# Shaping a minibinder against a Cu(I)-responsive transcriptional regulator

An arginine on one helix of this target meets side chains from two helices of the starting binder, offering them both a positive tip and a hydrocarbon stem. The target is a Cu(I)-responsive transcriptional regulator from Pseudomonadota, and the binder is a helical protein of 92 residues. All structures and binding effects described here are computed predictions, not measurements.

Target sequence: MNIGEAARASGVSAKMIRYYEQVGLIPAPLRLASGYRAYSEKDVHRLRFVRRARDLGFAVDEIQTLLDLWNDRSRHSADVKRIARGHIEDLQQRIASLQQMVDTLQTLMDCCAGDERPDCPILVGLERGADCSG

Starting binder: SRLEKELKILEKAFKEFYDEIDELLKKLFKEAEIKDPKEVNEKIDLTVDLEMEAYEVLDKAHNKLKNGKISLKEALAIVKIYKEKLDEIKAL

Co-folded model of the target and the binder:
């Protein structure tokens, strides 16, 4: 199938298919006698795997490691589990950090809702921390 | 045969065109990693779009030559149009 058909079948844009080829996440596809790239069902399967891993927030080098484990056909669940655990811990830390940012902004907004406007409470909080008195 | 010889000539012209697309995309992806300007990403999009359009048009030209519906000269003129479009992208 051509790159447009592969893009529709995999849910990966043609631009990203070419990028993944460049960085080595997918092998270069066959070139037919007419010179165009021909993608196989195996190529589409690999592209779907990459797309799903990207949707979970895995970095390109992590995805390469996961692809190597998947292609080896000898599933070593301990290695996959370790990679996934590390990624979950990273995502949990990012969630906690984002929640802290939300709480800080919410405090600044709630604390100063009834005040007069000599200073910007949000700007003062950014300067000194989440403290309505300054 | 003459048809086989003409098909090989056309296929060589196609390969040269697609190799030029590959080299441009390779360069542009590297530039996007270093600079990340909007203009570089637009050139990438234009080049991918040209590749997709060319695939449909050039495949039809190949089949028409194979079936005796056009001459080699006419098929090569179509390839030349796509090479010119690629040169325009390079010049941006």
């Amino acid at each position: 199938m051509n790159i447009g058909e592969a893009a529709r079948a995999s849910g990966v844009s043609a631009k990203m298919i070419r990028y993944y080829e460049q960085v080595g996440l997918i092998p270069a596809p066959l070139r037919l006698a007419s010179g165009y790239r021909a993608y196989s069902e195996k190529d589409v399967h690999r592209l779907r795997f990459v797309r799903r891993a990207r949707d979970l927030g895995f970095a390109v080098d992590e995805i390469q490691t996961l692809l190597d484990l998947w292609n080896d056909r000898s599933r070593h669940s301990a290695d996959v589990k370790r990679i996934a655990r590390g990624h979950i811990e990273d995502l949990q830390q990012r969630i906690a950090s984002l929640q802290q940012m939300v709480d800080t902004l919410q405090t600044l907004m709630d604390c100063c809702a009834g005040d007069e406007r000599p200073d910007c409470p949000i700007l003062v909080g950014l300067e000194r921390g989440a403290d309505c008195s300054g | 045969s003459r048809l086989e010889k003409e098909l090989k000539i056309l296929e060589k012209a196609f390969k040269e065109f697609y190799d030029e697309i590959d080299e441009l995309l390779k360069k542009l992806f590297k530039e996007a990693e270093i600079k990340d300007p909007k203009e570089v990403n637009e050139k990438i999009d234009l080049t991918v779009d040209l590749e997709m359009e060319a695939y449909e048009v050039l495949d039809k030209a190949h089949n028409k030559l194979k079936n005796g519906k056009i001459s080699l000269k006419e098929a090569l003129a179509i390839v030349k149009i796509y090479k010119e479009k690629l040169d325009e992208i390079k010049a941006l």

That arginine is the target's Arg18, which shares its helix with Ala14, Lys15, Tyr19 and Gln22. The site also includes a loop running from Arg31 to Arg37, and Asn2 near the start of the chain. Every change is made in the binder, and each mutant is compared with the parent, the best design so far.

## 1. Aspartate 45 to glutamate, methionine 52 to leucine

Asp45 forms a salt bridge with target Lys15, while Met52 grazes target Ile3, Gly4 and Ala14. The mutant is a comparable predicted binder, so the parent stays. Glu45 keeps the bridge and Leu52 rests on Ile3 and Ala14. Both changes preserve the original chemistry, which may explain the tie.

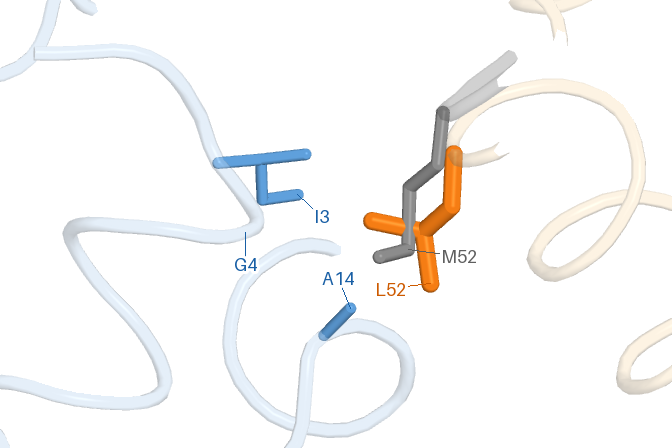
Methionine 52 to leucine near Ile3, Gly4 and Ala14, with the old side chain gray, the new one orange and target residues blue. Each close-up shows one of several predicted models, with close polar atoms joined by dashes; the text counts only contacts that most of the models share.

## 2. Phenylalanine 14 to asparagine, lysine 38 to alanine

Phe14 lies against target Ser34, and Lys38 has no lasting target contact. This mutant is a better predicted binder and becomes the parent.

Asn14 hydrogen-bonds to the backbone of Ser34. The binder's Asp59 and His62 also reach that serine, although its Lys26 loses a hydrogen bond to target Gln22. Polar partners plausibly suit this loop better than a phenyl ring, but the two changes share the credit.

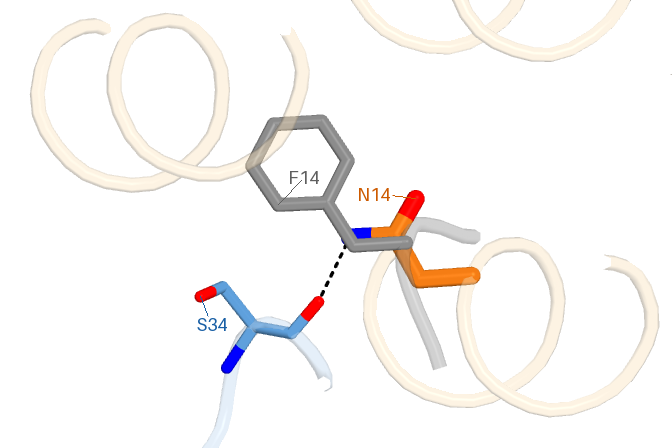
Phenylalanine 14 to asparagine beside target Ser34.

## 3. Leucine 25 to alanine, tyrosine 55 to arginine

Leu25 leans on target Arg18, and Tyr55 on target Ile3, Tyr36 and Arg37. The result is a far poorer predicted binder, with no reliable placement on the target. Alanine may leave Arg18 uncovered, and the new arginine may repel Arg37, but neither effect is isolated.

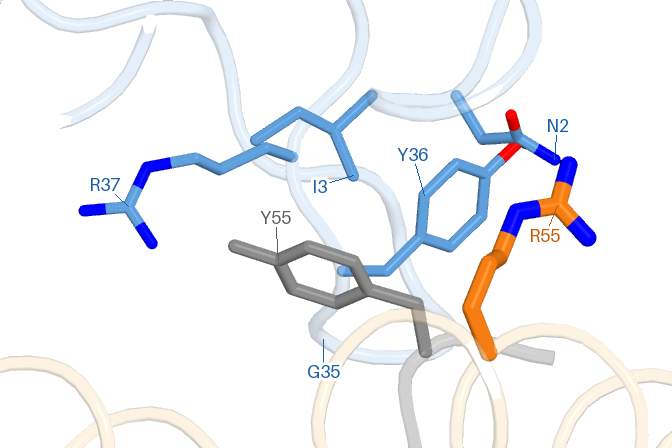
Tyrosine 55 to arginine, with target Asn2, Ile3, Tyr36 and Arg37.

## 4. Phenylalanine 29 to leucine, glutamate 51 to serine

Phe29 covers target Arg18, Tyr19 and Gln22, while Glu51 pairs with target Arg18 and Arg37. Together the changes give a much poorer predicted binder, again without a trustworthy bound arrangement. Losing both an aromatic face and a negative charge probably leaves Arg18 with too little support.

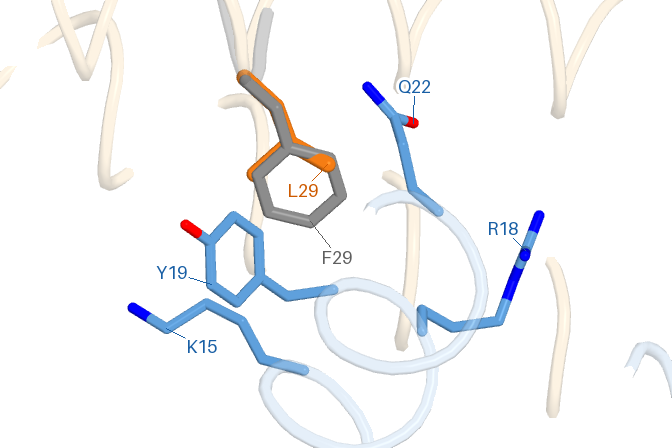
Phenylalanine 29 to leucine, overlaid on the parent's pose, near target Lys15, Arg18, Tyr19 and Gln22.

## 5. Tyrosine 55 to aspartate

Tyr55, which contacts target Ile3, Tyr36 and Arg37, now changes alone. The mutant is a far better predicted binder and takes over as parent.

Asp55 sits against target Asn2 and Tyr36. Elsewhere, binder Asp19 regains its starting salt bridge with target Arg31, and binder Lys26 its hydrogen bond to target Gln22, while binder Met52 leaves Ile3. A short acidic side chain may let the binder settle more comfortably on this positive surface, even without a salt bridge of its own.

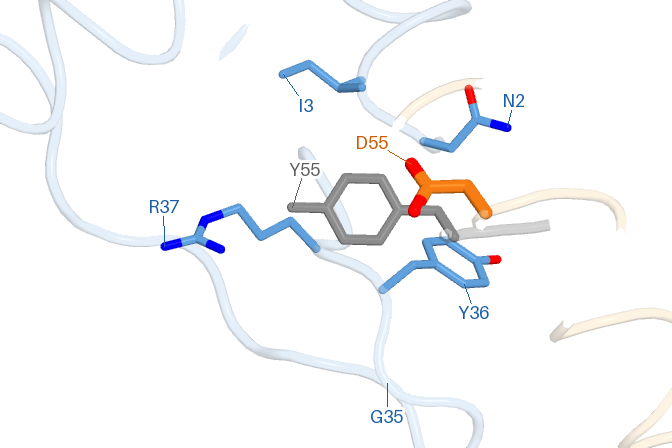
Tyrosine 55 to aspartate, with target Asn2, Ile3, Tyr36 and Arg37.

## 6. Leucine 25 to lysine, isoleucine 44 to valine

Leu25 touches target Arg18, and Ile44 touches target Lys15. Here we get a far poorer predicted binder. Both contacts survive, and binder Pro37 even reaches target Met16 and Tyr19, but Lys25 brings a positive charge close to target Arg18 and Arg37. Repulsion is a likely cost, though the smaller valine may contribute.

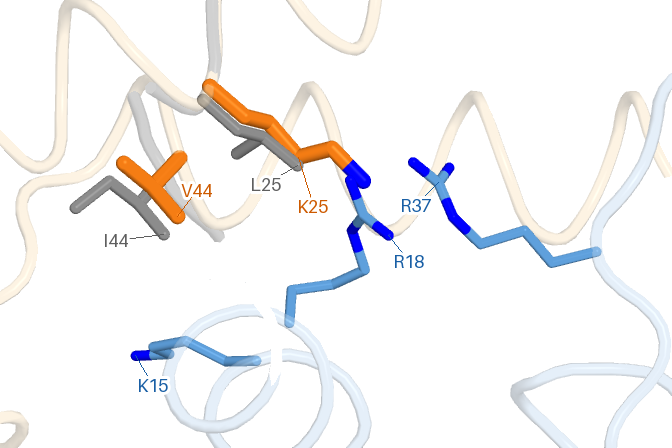
Leucine 25 to lysine and isoleucine 44 to valine, near target Lys15, Arg18 and Arg37.

## 7. Lysine 15 to serine, isoleucine 34 to lysine

The binder's Lys15 only brushes target Arg31, and its Ile34 has no persistent target contact. This pair yields a better predicted binder, and both changes are carried forward.

Ser15 hydrogen-bonds to Arg31 through its side chain and backbone, and binder Tyr18 now rests on that arginine too. Lys34 stays off the target. Removing a positive charge beside Arg31 may be what helps, but the changes are not tested separately.

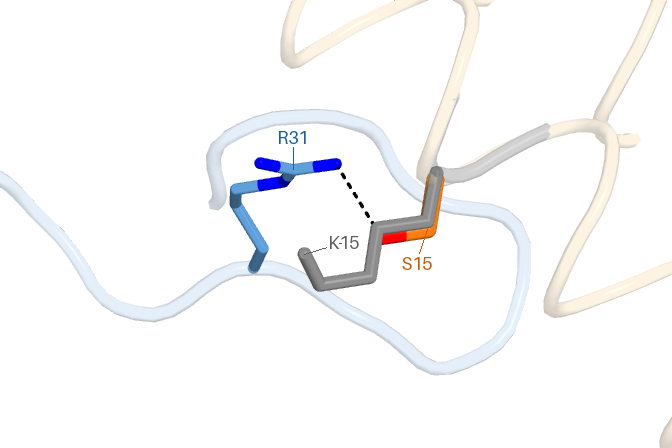
Lysine 15 to serine beside target Arg31.

## 8. Lysine 26 to alanine, aspartate 36 to glycine

Lys26 lies along target Gln22 and hydrogen-bonds to it through the backbone, whereas Asp36 is in a loop with no steady target contact. The mutant is neither a better nor a poorer predicted binder, and the parent is kept. Ala26 scarcely reaches Gln22, suggesting that this contact is dispensable.

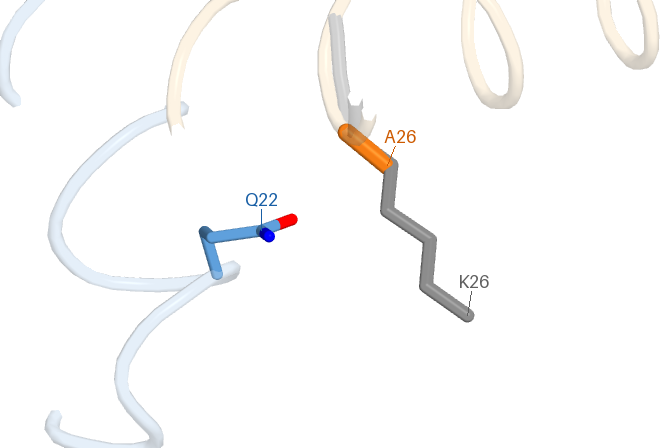
Lysine 26 to alanine beside target Gln22.

## 9. Methionine 52 to leucine, tyrosine 82 to glutamine

Met52 rests on target Ala14, and Tyr82, on the third helix, makes no regular target contact. As a predicted binder, the mutant is level with the parent, which stays. Leu52 adds contact with target Ile3 to no evident benefit.

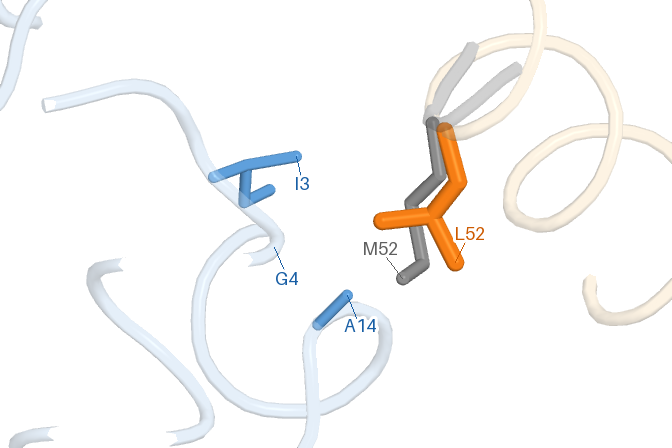
Methionine 52 to leucine, with target Ile3, Gly4 and Ala14.

## 10. Lysine 26 to alanine, isoleucine 81 to glutamate

Lys26 contacts target Gln22, while Ile81 is outside the interface. The outcome is a similar predicted binder, so neither change is kept. Ala26 again all but releases Gln22. Binder Asn41 gains a hydrogen bond to target Lys15 and binder Tyr18 leaves target Arg31, shifts that may offset each other.

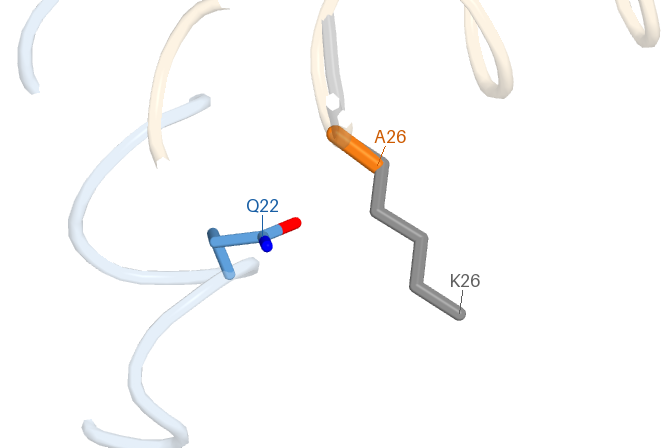
Lysine 26 to alanine next to target Gln22.

## 11. Methionine 52 to leucine, glutamate 56 to valine

Met52 touches target Ala14, and Glu56 skims target Asn2. Once more the mutant is a comparable predicted binder, and the parent remains. Leu52 meets target Ile3 and Ala14, and Val56 is as marginal as the glutamate. Either hydrophobic residue seems to serve at position 52.

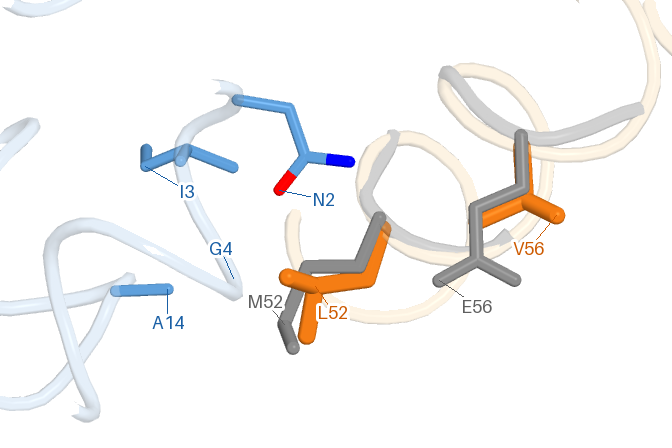
Methionine 52 to leucine and glutamate 56 to valine, near target Asn2, Ile3, Gly4 and Ala14.

## 12. Valine 48 to isoleucine, aspartate 55 to glutamate

Val48 sits on target Ala14 and Lys15, and Asp55 on target Asn2 and Tyr36. Enlarging both produces a poorer predicted binder.

Ile48 extends to target Arg18, while Glu55 leaves Asn2 and hydrogen-bonds to the backbone of target Arg37. The binder's first helix loses contacts, including the Ser15 backbone bond and the Asp19 salt bridge to target Arg31. Extra bulk at either position may nudge that helix off the loop.

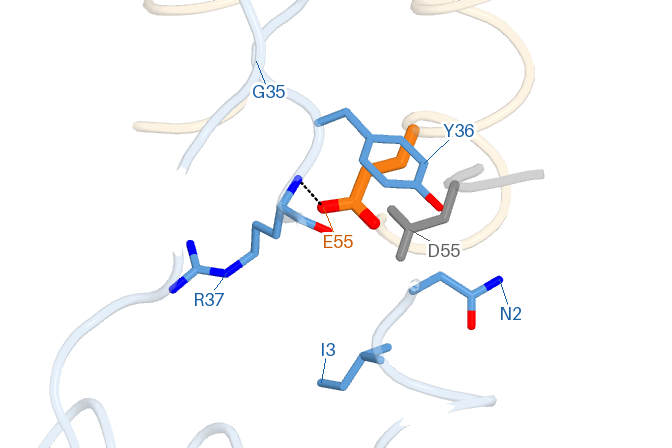
Aspartate 55 to glutamate, with target Asn2, Tyr36 and Arg37.

## 13. Aspartate 55 to histidine

The only change is to Asp55, the neighbor of target Asn2 and Tyr36. This mutant is a poorer predicted binder. His55 contacts target Tyr36 and Arg37, and binder Ser15 and Tyr18 lose contacts with the target loop. Tyrosine, glutamate and histidine all reach Arg37 and all accompany weaker predictions than aspartate, suggesting that shortness matters here.

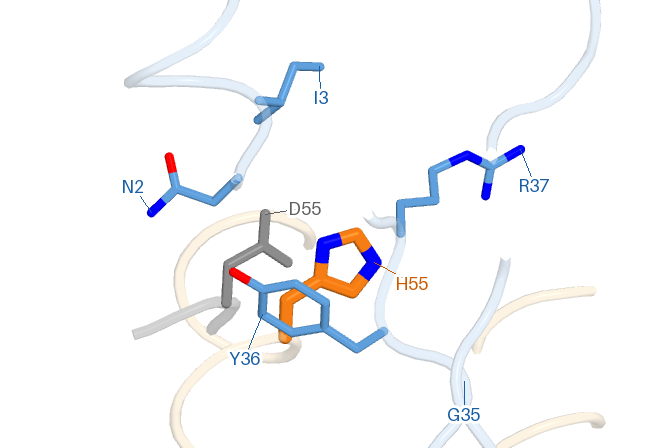
Aspartate 55 to histidine, with target Asn2, Tyr36 and Arg37.

## 14. Leucine 25 to glutamate

Leu25 lies against target Arg18. With glutamate there, the design is a poorer predicted binder. Glu25 keeps the contact and adds a salt bridge, while binder Tyr18 slips off target Arg31. Since binder Asp22 and Glu51 already pair with Arg18, another acid may be worth less than leucine's nonpolar cover.

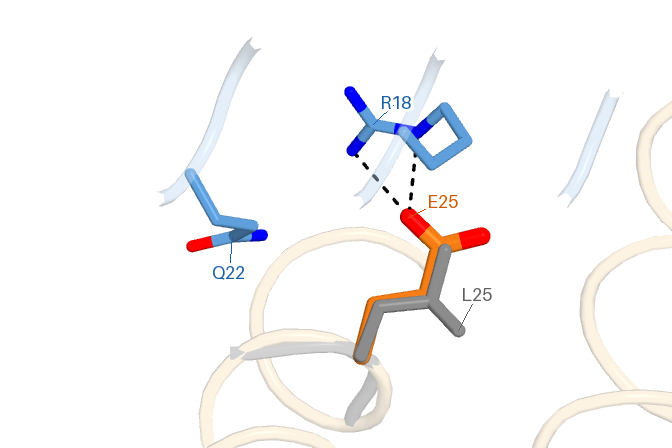
Leucine 25 to glutamate near target Arg18 and Gln22.

## 15. Asparagine 14 to methionine, glutamate 51 to arginine

Asn14 bonds to the backbone of target Ser34, and Glu51 forms a salt bridge with target Arg18. The mutant is a far poorer predicted binder and docks differently. Met14 has no stable contact, and Arg51 just reaches target Gln22. Reversing the charge opposite Arg18 is a plausible cause, confounded by the lost hydrogen bond.

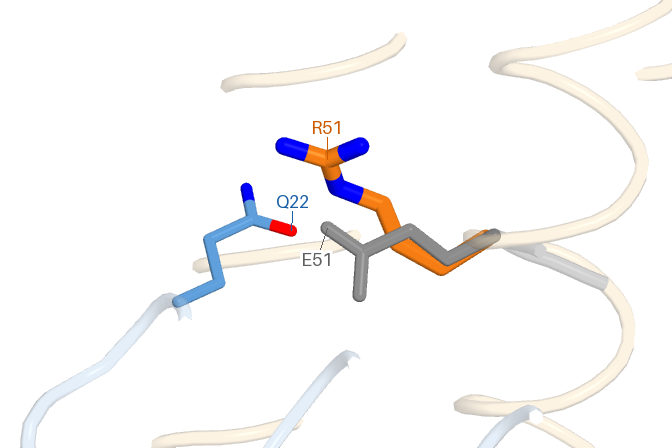
Glutamate 51 to arginine near target Gln22, with the parent overlaid on the mutant's pose.

## 16. Tyrosine 18 to arginine, leucine 25 to tryptophan

Binder Tyr18 spreads over target Arg31, Gly35 and Tyr36, and Leu25 touches target Arg18. A much poorer predicted binder results. The new side chains keep those partners, but binder Ser15 and Lys26 lose backbone hydrogen bonds to the target. Positive charge beside Arg31, the bulk of tryptophan, or both may be responsible.

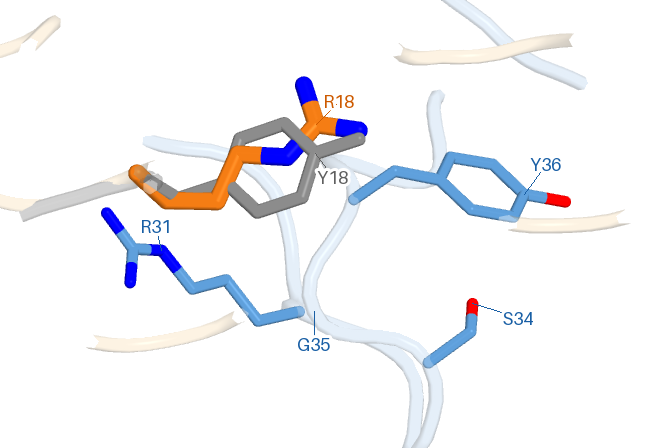
Tyrosine 18 to arginine, with target Arg31, Ser34, Gly35 and Tyr36.

## 17. Aspartate 22 to asparagine, aspartate 45 to glutamate

Asp22 forms salt bridges with target Arg18, Arg31 and Arg37, and Asp45 with target Lys15. The mutant is about as good a predicted binder as the parent, which is retained. Asn22 hydrogen-bonds to Arg18 and Arg37, and Glu45 touches Lys15 without a bridge. Hydrogen bonds can apparently stand in for charge at position 22.

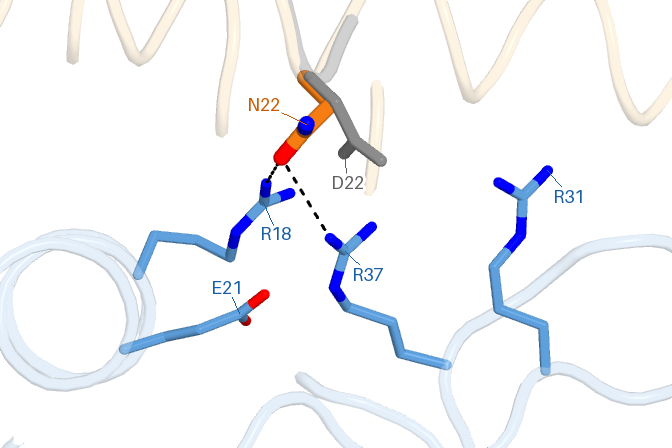
Aspartate 22 to asparagine among target Arg18, Arg31 and Arg37.

## 18. Asparagine 14 to threonine, histidine 62 to lysine

Asn14 bonds to the backbone of target Ser34, and His62 rests on target Ala33 and Ser34. These changes make a poorer predicted binder. Thr14 preserves the backbone bond, but Lys62 disengages, binder Asp59 loses its bond to Ser34, and contacts with target Arg31 thin out. Either change could have disturbed the fit around the loop.

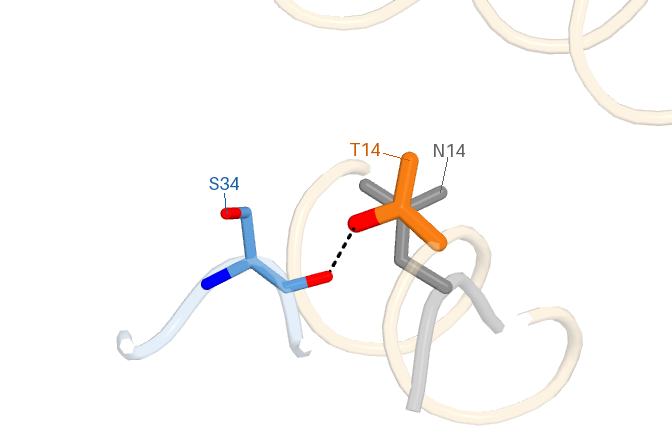
Asparagine 14 to threonine beside target Ser34.

## 19. Serine 15 to alanine, glutamate 56 to lysine

Ser15 hydrogen-bonds to target Arg31, and Glu56 hardly touches target Asn2. The mutant is an essentially equal predicted binder, so the parent stands. Ala15 keeps the backbone bond and Lys56 remains peripheral. Being small and uncharged at position 15 therefore seems to matter more than carrying a hydroxyl.

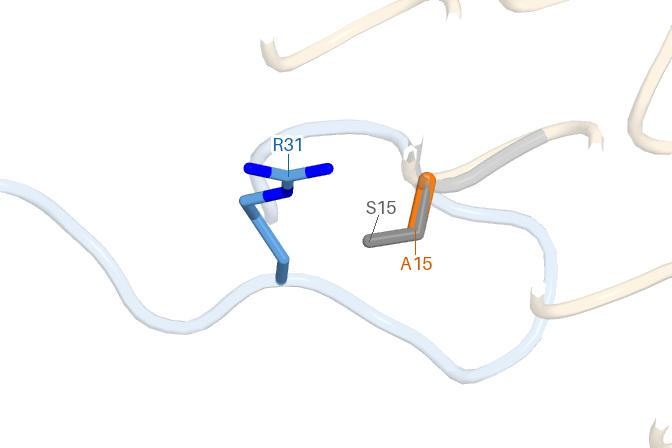
Serine 15 to alanine beside target Arg31.

## What this target wants from a binder

The best design is mutant 7, which carries Asn14, Ser15, Lys34, Ala38 and Asp55. It is a far better predicted binder than the start, and its interface is modelled with confidence.

Final binder: SRLEKELKILEKANSEFYDEIDELLKKLFKEAEKKDPAEVNEKIDLTVDLEMEADEVLDKAHNKLKNGKISLKEALAIVKIYKEKLDEIKAL

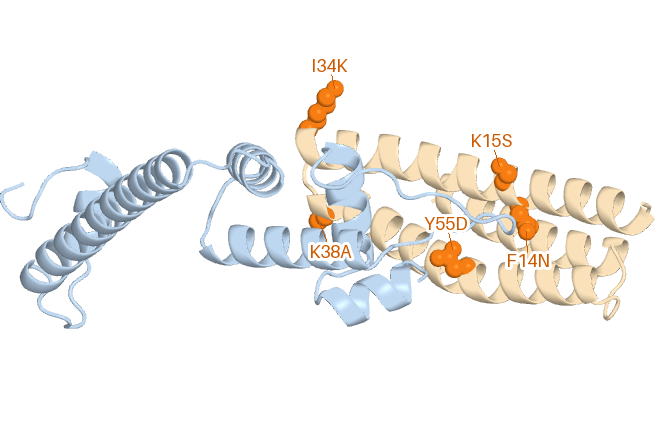
The final complex, with the target pale blue, the binder pale orange and side chains that differ from the start as orange spheres.

Around target Arg18, the predictions favor nonpolar cover from binder Leu25 and Phe29, an acid at 51, and an acid or amide at 22. Only leucine's value is tested alone, so the others rest on paired changes. Binder Ile44, Asp45 and Val48 meet target Lys15 throughout the improvements.

Along the target loop, the predictions favor a short aspartate at binder position 55, the clearest single gain, and a small neutral residue at 15. Binder Tyr18 and Asp19 attend to target Arg31, while binder Asn14, Asp59 and His62 surround target Ser34. Positions 26, 52 and 56 tolerate the changes tried.

The predictions disfavor positive charge facing the target's arginines, longer side chains at 55, and trading the leucine at 25 for an additional salt bridge.